Nanobody design against a bacterial HigA antidote protein

The starting design is a 122-residue nanobody (VHH) that sits against a mostly helical face of its target, a bacterial HigA family addiction module antidote protein.

Starting design: DVQLVESGGGLVQPGGSLRLSCAASGRTFSLELMGWFRQAPGKEREFIGAIYLDLNIPYYALSEKGRFTISRDNSKNTLYLQMNSLRPEDTAVYYCAAAGTRPPPISAYTYWGQGTLVTVSS

Target: MKKLKNVHPGEILKLDFMEPLNVSAYALAKAIHVDQTRIGQLIRGTRSVSADTALRLGKFFNVSAEFWLNIQNRFDLEEERLHKDEYDQIKPIVNT

Computed backbone of the complex, before any changes:
């Protein structure tokens, strides 16, 4: 059974950047001056992309830092929408 | 099985703006990434930026950040490149490119358009 696809920025990082460019987690961590644990957590989807991480990744891969943050924001919203019942209890101040 | 057709190129004055379009046809449901490249006379092809179609999230080469914007219309079959504050150095043939299910986002595009010429001259 195939689960709903919510794309973590770490999946994009691993599959679309690191693997095609032959960049290991160790090499990436050294290149952007962070602990390898941070890279491992990003790849596994257990760590969010911070602004600091987005800037480092953007510099190394020569793409805008906003790309990483936009993927993270989309992921966070889609994950939180799985708790739909909680947010449906909030009544809007104006009707639509 | 996917065809890309660029349009909107032409002659524009320095400081001007131009919007390029790329119409995609054929088996477009298989596309995951679309992007823009350019090639000036005597230079290597240069990546401008791309957009993940399912996510609707663009990204840009650092060198082009700030003046160019990539977007799509609601049909999702047309890609746009909005170019502002154009300079003579932006004179080039602009290409639309696209990739299917597991492309490297930086380099390996499968489908290419014919190109549209943009000339920035006073």
């Amino acid at each position: 059974m195939k689960k709903l696809k919510n794309v973590h920025p770490g999946e994009i990082l691993k599959l679309d950047f690191m693997e095609p460019l032959n960049v290991s987690a160790y090499a990436l961590a050294k290149a952007i001056h962070v602990d390898q644990t941070r890279i491992g957590q990003l790849i596994r989807g257990t760590r969010s992309v911070s602004a600091d991480t987005a800037l480092r990744l953007g510099k190394f891969f020569n793409v805008s830092a906003e790309f990483w943050l936009n993927i993270q924001n989309r992921f966070d919203l889609e994950e939180e929408r799985l708790h739909k019942d909680e947010y449906d209890q909030i009544k809007p101040i104006v009707n639509t | 099985d996917v065809q890309l057709v660029e349009s909107g190129g032409g002659l524009v004055q320095p400081g001007g703006s131009l919007r390029l379009s790329c119409a995609a046809s054929g088996r477009t449901f298989s596309l995951e990434l679309m992007g823009w490249f350019r090639q000036a006379p005597g230079k290597e092809r240069e990546f401008i930026g791309a957009i993940y179609l399912d996510l609707n999230i663009p990204y840009y080469a650092l060198s082009e950040k700030g003046r160019f914007t990539i977007s799509r219309d609601n049909s999702k079959n047309t890609l746009y490149l909005q170019m502002n504050s154009l300079r003579p150095e932006d004179t080039a043939v602009y290409y639309c490119a696209a990739a299917g299910t597991r492309p490297p986002p930086i380099s390996a595009y499968t489908y290419w358009g014919q190109g549209t010429l943009v000339t920035v001259s006073s």

Numbering runs sequentially along each chain and follows no antibody scheme. In the binder's CDR2, Y52, I57 and Y59 surround target F67, while L55 lies against target V7 and R74. Nearby, binder framework residues Y60, L62 and K65 meet the target stretch from N62 to E66. From CDR3, P104 and P105 cover target D16, F17 and P20, and R102 forms a salt bridge with D16. All structures and outcomes here are computed, and none has been tested by experiment.

The first step, Y52F in CDR2, comes out behind the starting design in the prediction. Tyrosine rests against target I12 and F67 and hydrogen-bonds to D16. Phenylalanine keeps the ring without the hydroxyl, so losing that bond is a likely cause, though the variant has no reliable pose.

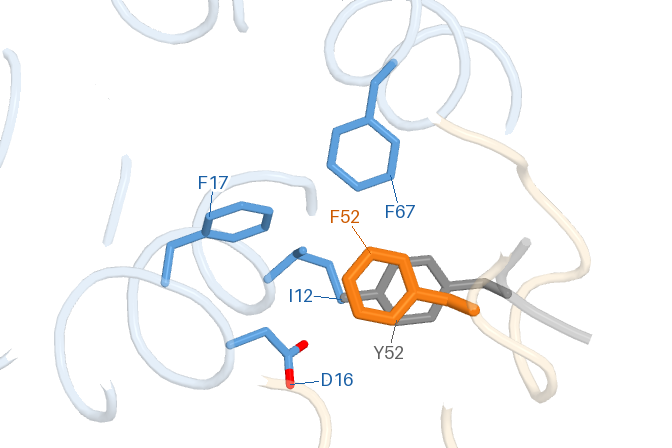
Y52F near target I12, D16, F17 and F67, with the old side chain gray, the new one orange and target residues blue. In every panel, a dashed line is a polar contact in that particular model; a bond that most other predictions lack is treated as absent in the text.

R102N, in CDR3, is a predicted loss. Arginine pairs with the negative charge of target D16, which the shorter, neutral asparagine cannot do. That may be the cost, but the variant's placement is uncertain.

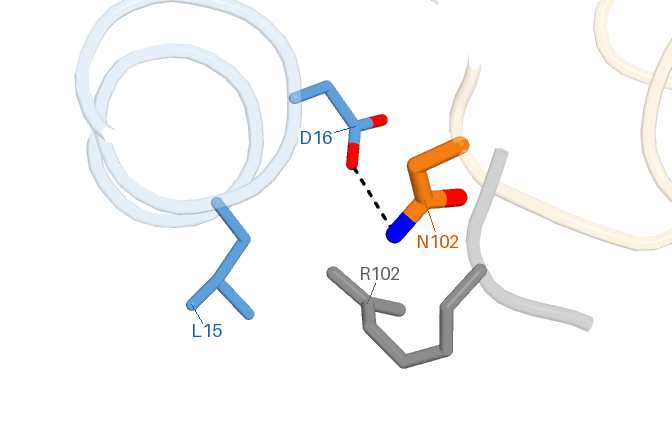
R102N beside target L15 and D16.

With L55W in CDR2, the design falls behind in the prediction. Leucine fits against target V7 and R74. Tryptophan may be too bulky there, although no dependable pose shows a clash.

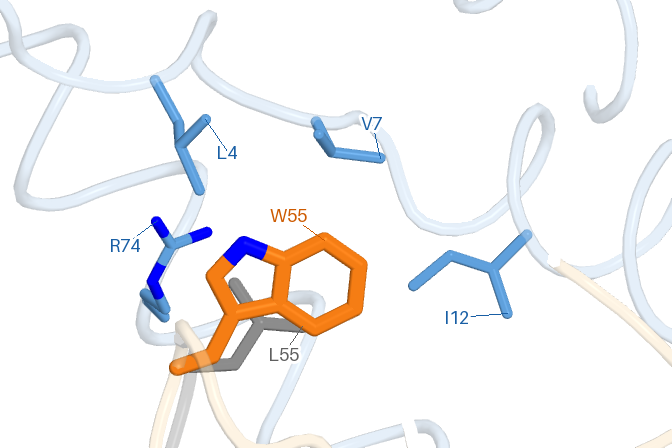
L55W with target L4, V7, I12 and R74.

P105K, in CDR3, leaves the prediction about level, and proline stays. Proline touches target D16 and F17, whereas lysine finds no lasting partner. The contacts do not explain why this is tolerated.

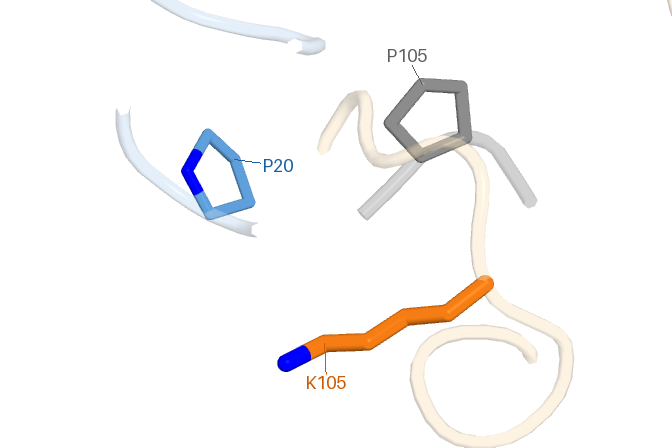
P105K near target P20, with the old binder laid onto the new pose.

P105R, at the same position, brings a large predicted loss. It removes the proline ring from target D16 and F17, and the variant cannot be placed with confidence. Since lysine is tolerated, positive charge alone seems an unlikely cause; arginine's broad guanidinium group may be harder to accommodate.

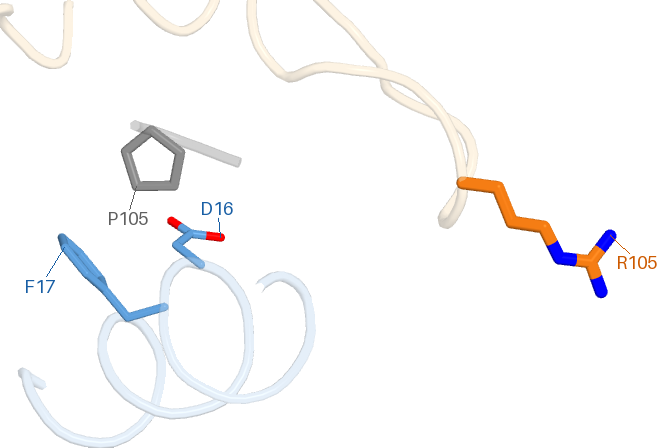
P105R near target D16 and F17, with the variant laid onto the earlier design's pose.

Back in CDR2, Y52W comes out far behind in the prediction. No trustworthy pose emerges. The larger indole probably cannot fit against target I12 and F67 while also reproducing tyrosine's hydrogen bond to D16.

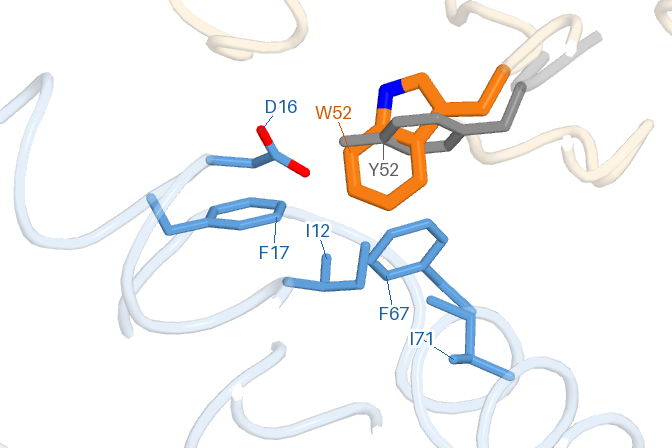
Y52W among target I12, D16, F17, F67 and I71.

The CDR3 change I106P makes no real difference to the prediction and is not kept. Isoleucine only grazes target L21 and F61, and proline holds no contact. Binder P105 trades target D16 and F17 for P20, suggesting that the loop can shift at little cost.

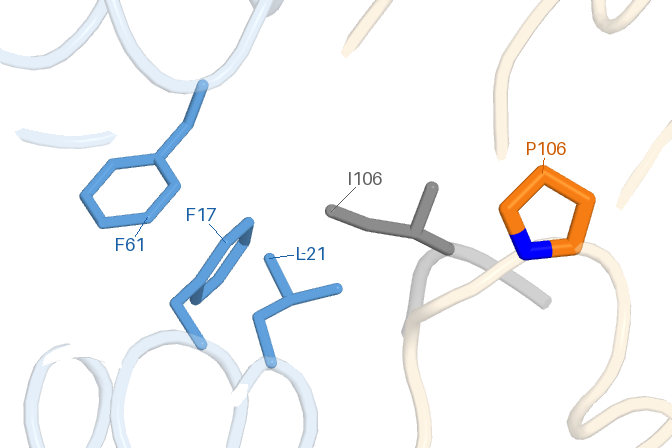
I106P with target F17, L21 and F61.

P105L comes out ahead in the prediction and replaces the starting design as the running best. Where proline meets target D16 and F17, leucine lies against L21. Its CDR3 neighbours rearrange: P104 moves from target P20 to F17, and P103 takes up P20. The loop appears to match this hydrophobic patch better in the new arrangement.

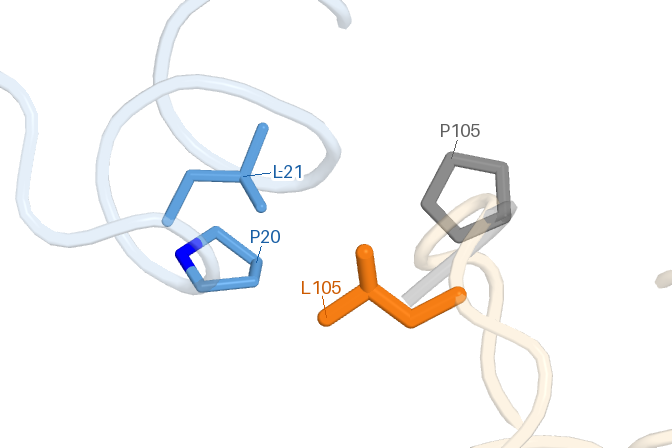
P105L near target P20 and L21, with the old binder laid onto the new pose.

T110V, further along CDR3, is a predicted tie with the running best and is set aside. Neither side chain stays in touch with the target, so swapping a hydroxyl for a methyl presumably matters little.

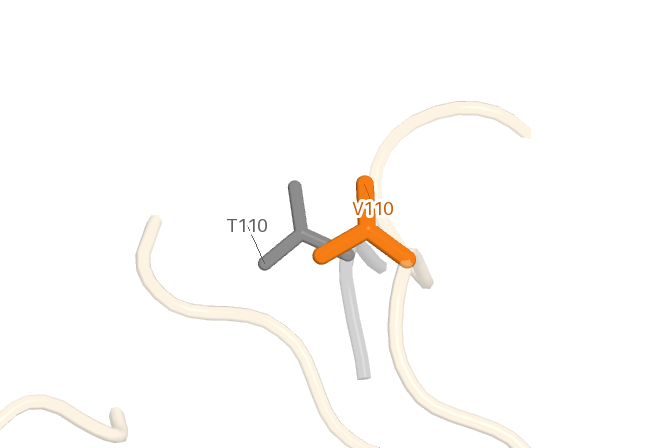
T110V, with no target residue close enough to draw.

P103S, also in CDR3, gives a predicted gain and is carried forward with P105L. Proline rests on target P20, while serine only brushes D16 and P20. Elsewhere, binder Y60 adds packing and a backbone hydrogen bond with target S64, binder L62 gains a backbone hydrogen bond to target N62, and binder L55 leaves target V7. A more flexible loop may let the framework settle closer.

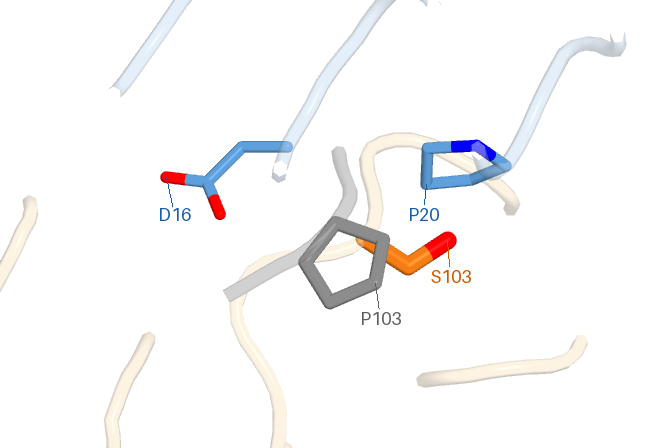
P103S beside target D16 and P20.

In CDR2, I57P produces a large predicted loss. Isoleucine spans F67, N70, I71 and R74 along a target helix, and the variant has no convincing pose. Proline offers less hydrophobic reach and restricts the backbone, either of which could disrupt this contact.

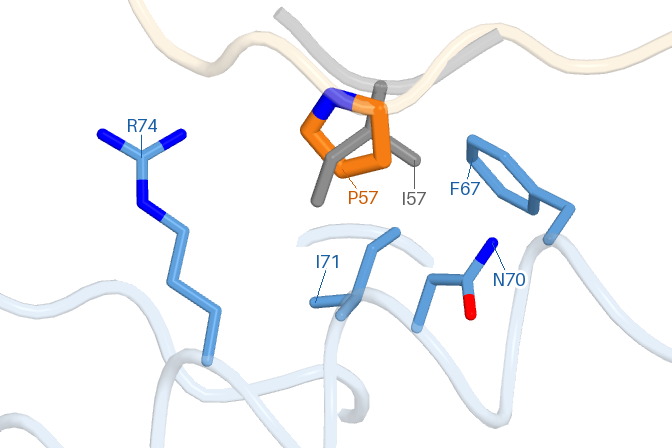
I57P facing target F67, N70, I71 and R74.

R102H, in CDR3, comes out about even in the prediction, so arginine remains. In this running best, arginine lies against target D16 without a salt bridge, and histidine does likewise, which may explain the tie. Binder Y60 loses its packing against target S64 at no evident cost.

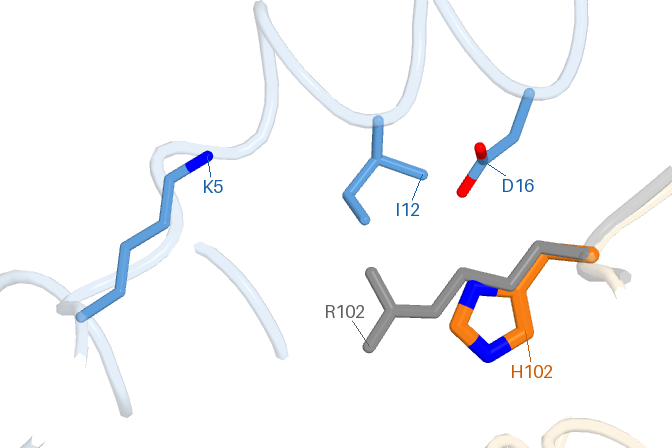
R102H with target K5, I12 and D16.

L105F puts the design far behind in the prediction. Phenylalanine keeps leucine's contact with target L21 and adds P20, while binder L55 regains target V7. However, binder Y60 loses packing and a hydrogen bond at target S64, and the bond from binder L62 to target N62 becomes backbone-to-backbone. Extra bulk in CDR3 may lever the framework out of its favored position.

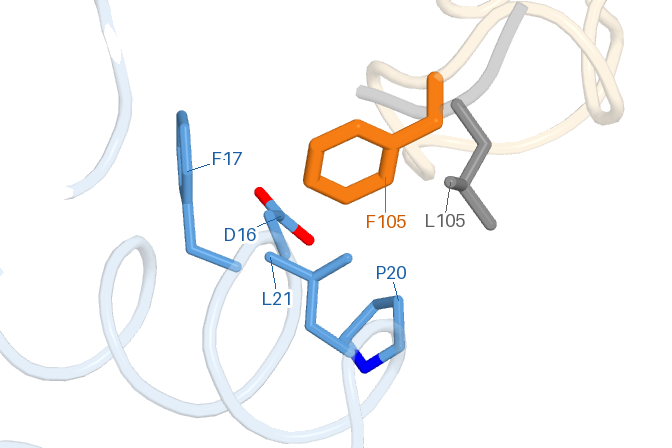
L105F among target D16, F17, P20 and L21.

Y52N, in CDR2, is a predicted gain and joins P103S and P105L in the running best. Asparagine keeps the hydrogen bond to target D16 but gives up tyrosine's packing against I12, D16 and F67. Binder L55 shifts its packing from target R74 to I12, F67 and I71, apparently filling in for the ring. Together with the phenylalanine and tryptophan results, this suggests that a well-placed hydrogen bond matters more here than an aromatic surface.

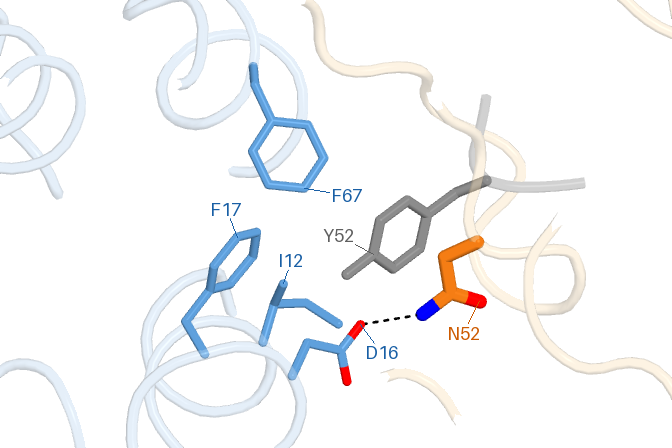
Y52N with target I12, D16, F17 and F67.

Repeated on this running best, R102H comes out behind in the prediction. Arginine now both touches target D16 and forms a salt bridge with it. Histidine keeps the contact but offers a hydrogen bond instead, and binder L55 slips off target F67. The same change probably costs more now because there is a charge pair to lose.

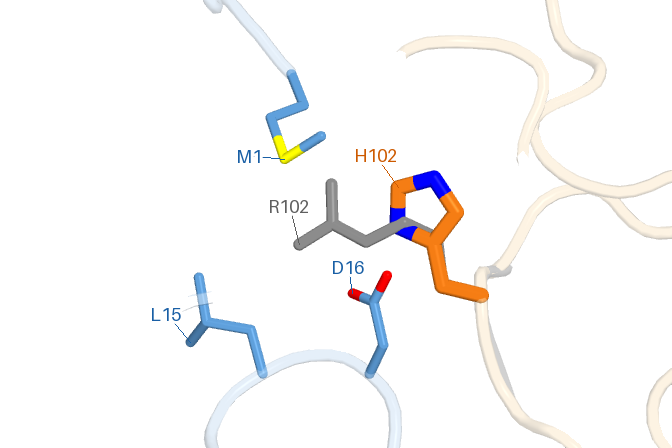
R102H with target M1, L15 and D16.

P104I, in CDR3, leads to a large predicted loss. Proline nestles against target F17, P20 and L21; isoleucine retains F17 and L21 but misses P20. Binder R102 picks up target L15, while binder Y60 loses a hydrogen bond to target S64. The proline ring may supply both a close fit and a useful bend in the loop.

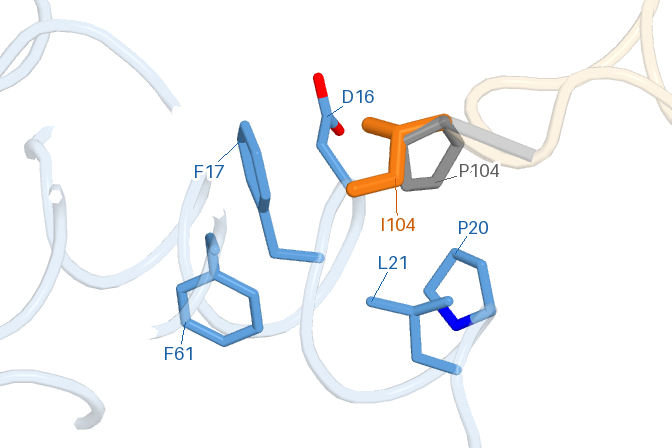
P104I among target D16, F17, P20, L21 and F61.

With G100E in CDR3, the prediction is essentially unchanged, and glycine is retained. Neither residue engages the target consistently, so the added charge seems to have nothing to act on.

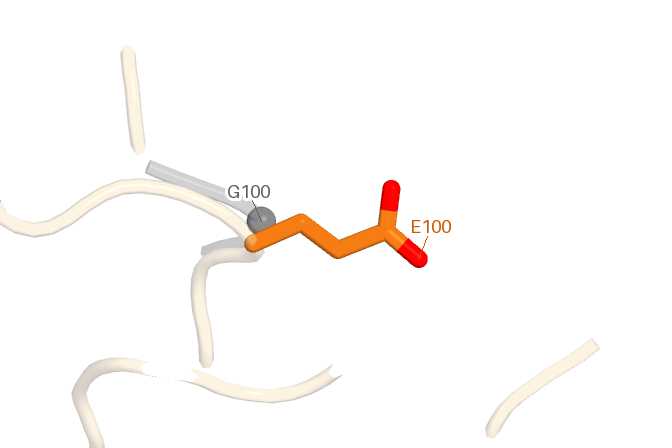
G100E, with no target residue near enough to show.

Y59F, in CDR2, lands far behind in the prediction. Tyrosine sits among target F17, V63 and F67, and the variant lacks a reliable pose. Phenylalanine could in principle make the same nonpolar contacts, so they do not explain why the hydroxyl matters.

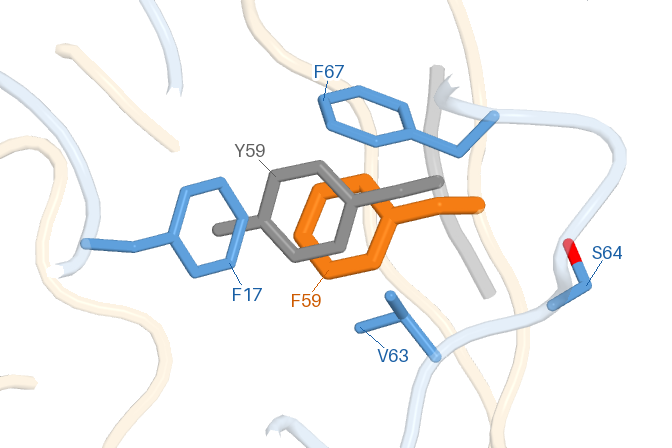
Y59F with target F17, V63, S64 and F67.

The overall best design carries Y52N, P103S and P105L. It comes out far ahead of the start in the prediction, and its interface is modelled with moderate confidence.

Final design: DVQLVESGGGLVQPGGSLRLSCAASGRTFSLELMGWFRQAPGKEREFIGAINLDLNIPYYALSEKGRFTISRDNSKNTLYLQMNSLRPEDTAVYYCAAAGTRSPLISAYTYWGQGTLVTVSS

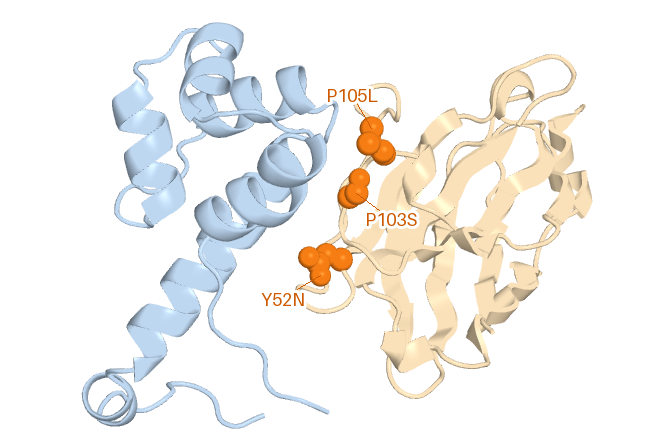
The whole final complex, with the target pale blue, the binder pale orange and the side chains changed by Y52N, P103S and P105L as orange spheres.

Against this target, the predictions favor hydrophobic cover around target F67, supplied by leucine at binder position 55, isoleucine at 57 and tyrosine at 59. Target D16 is best served by a compact hydrogen-bond donor, asparagine, at binder position 52 and a salt-bridging arginine at 102. The target patch of F17, P20 and L21 suits a CDR3 with a small, flexible serine at 103, proline at 104 and a medium-sized aliphatic leucine at 105. Binder framework residues Y60 and L62 complete the interface through packing and backbone hydrogen bonds at target S64 and N62.

The predictions argue against phenylalanine or tryptophan at binder position 52, tryptophan at 55, proline at 57, phenylalanine at 59, isoleucine at 104, and arginine or phenylalanine at 105, as well as against replacing R102 where it forms its salt bridge. The changes tried at 100, 106 and 110, which have little or no contact with the target, offer no predicted benefit.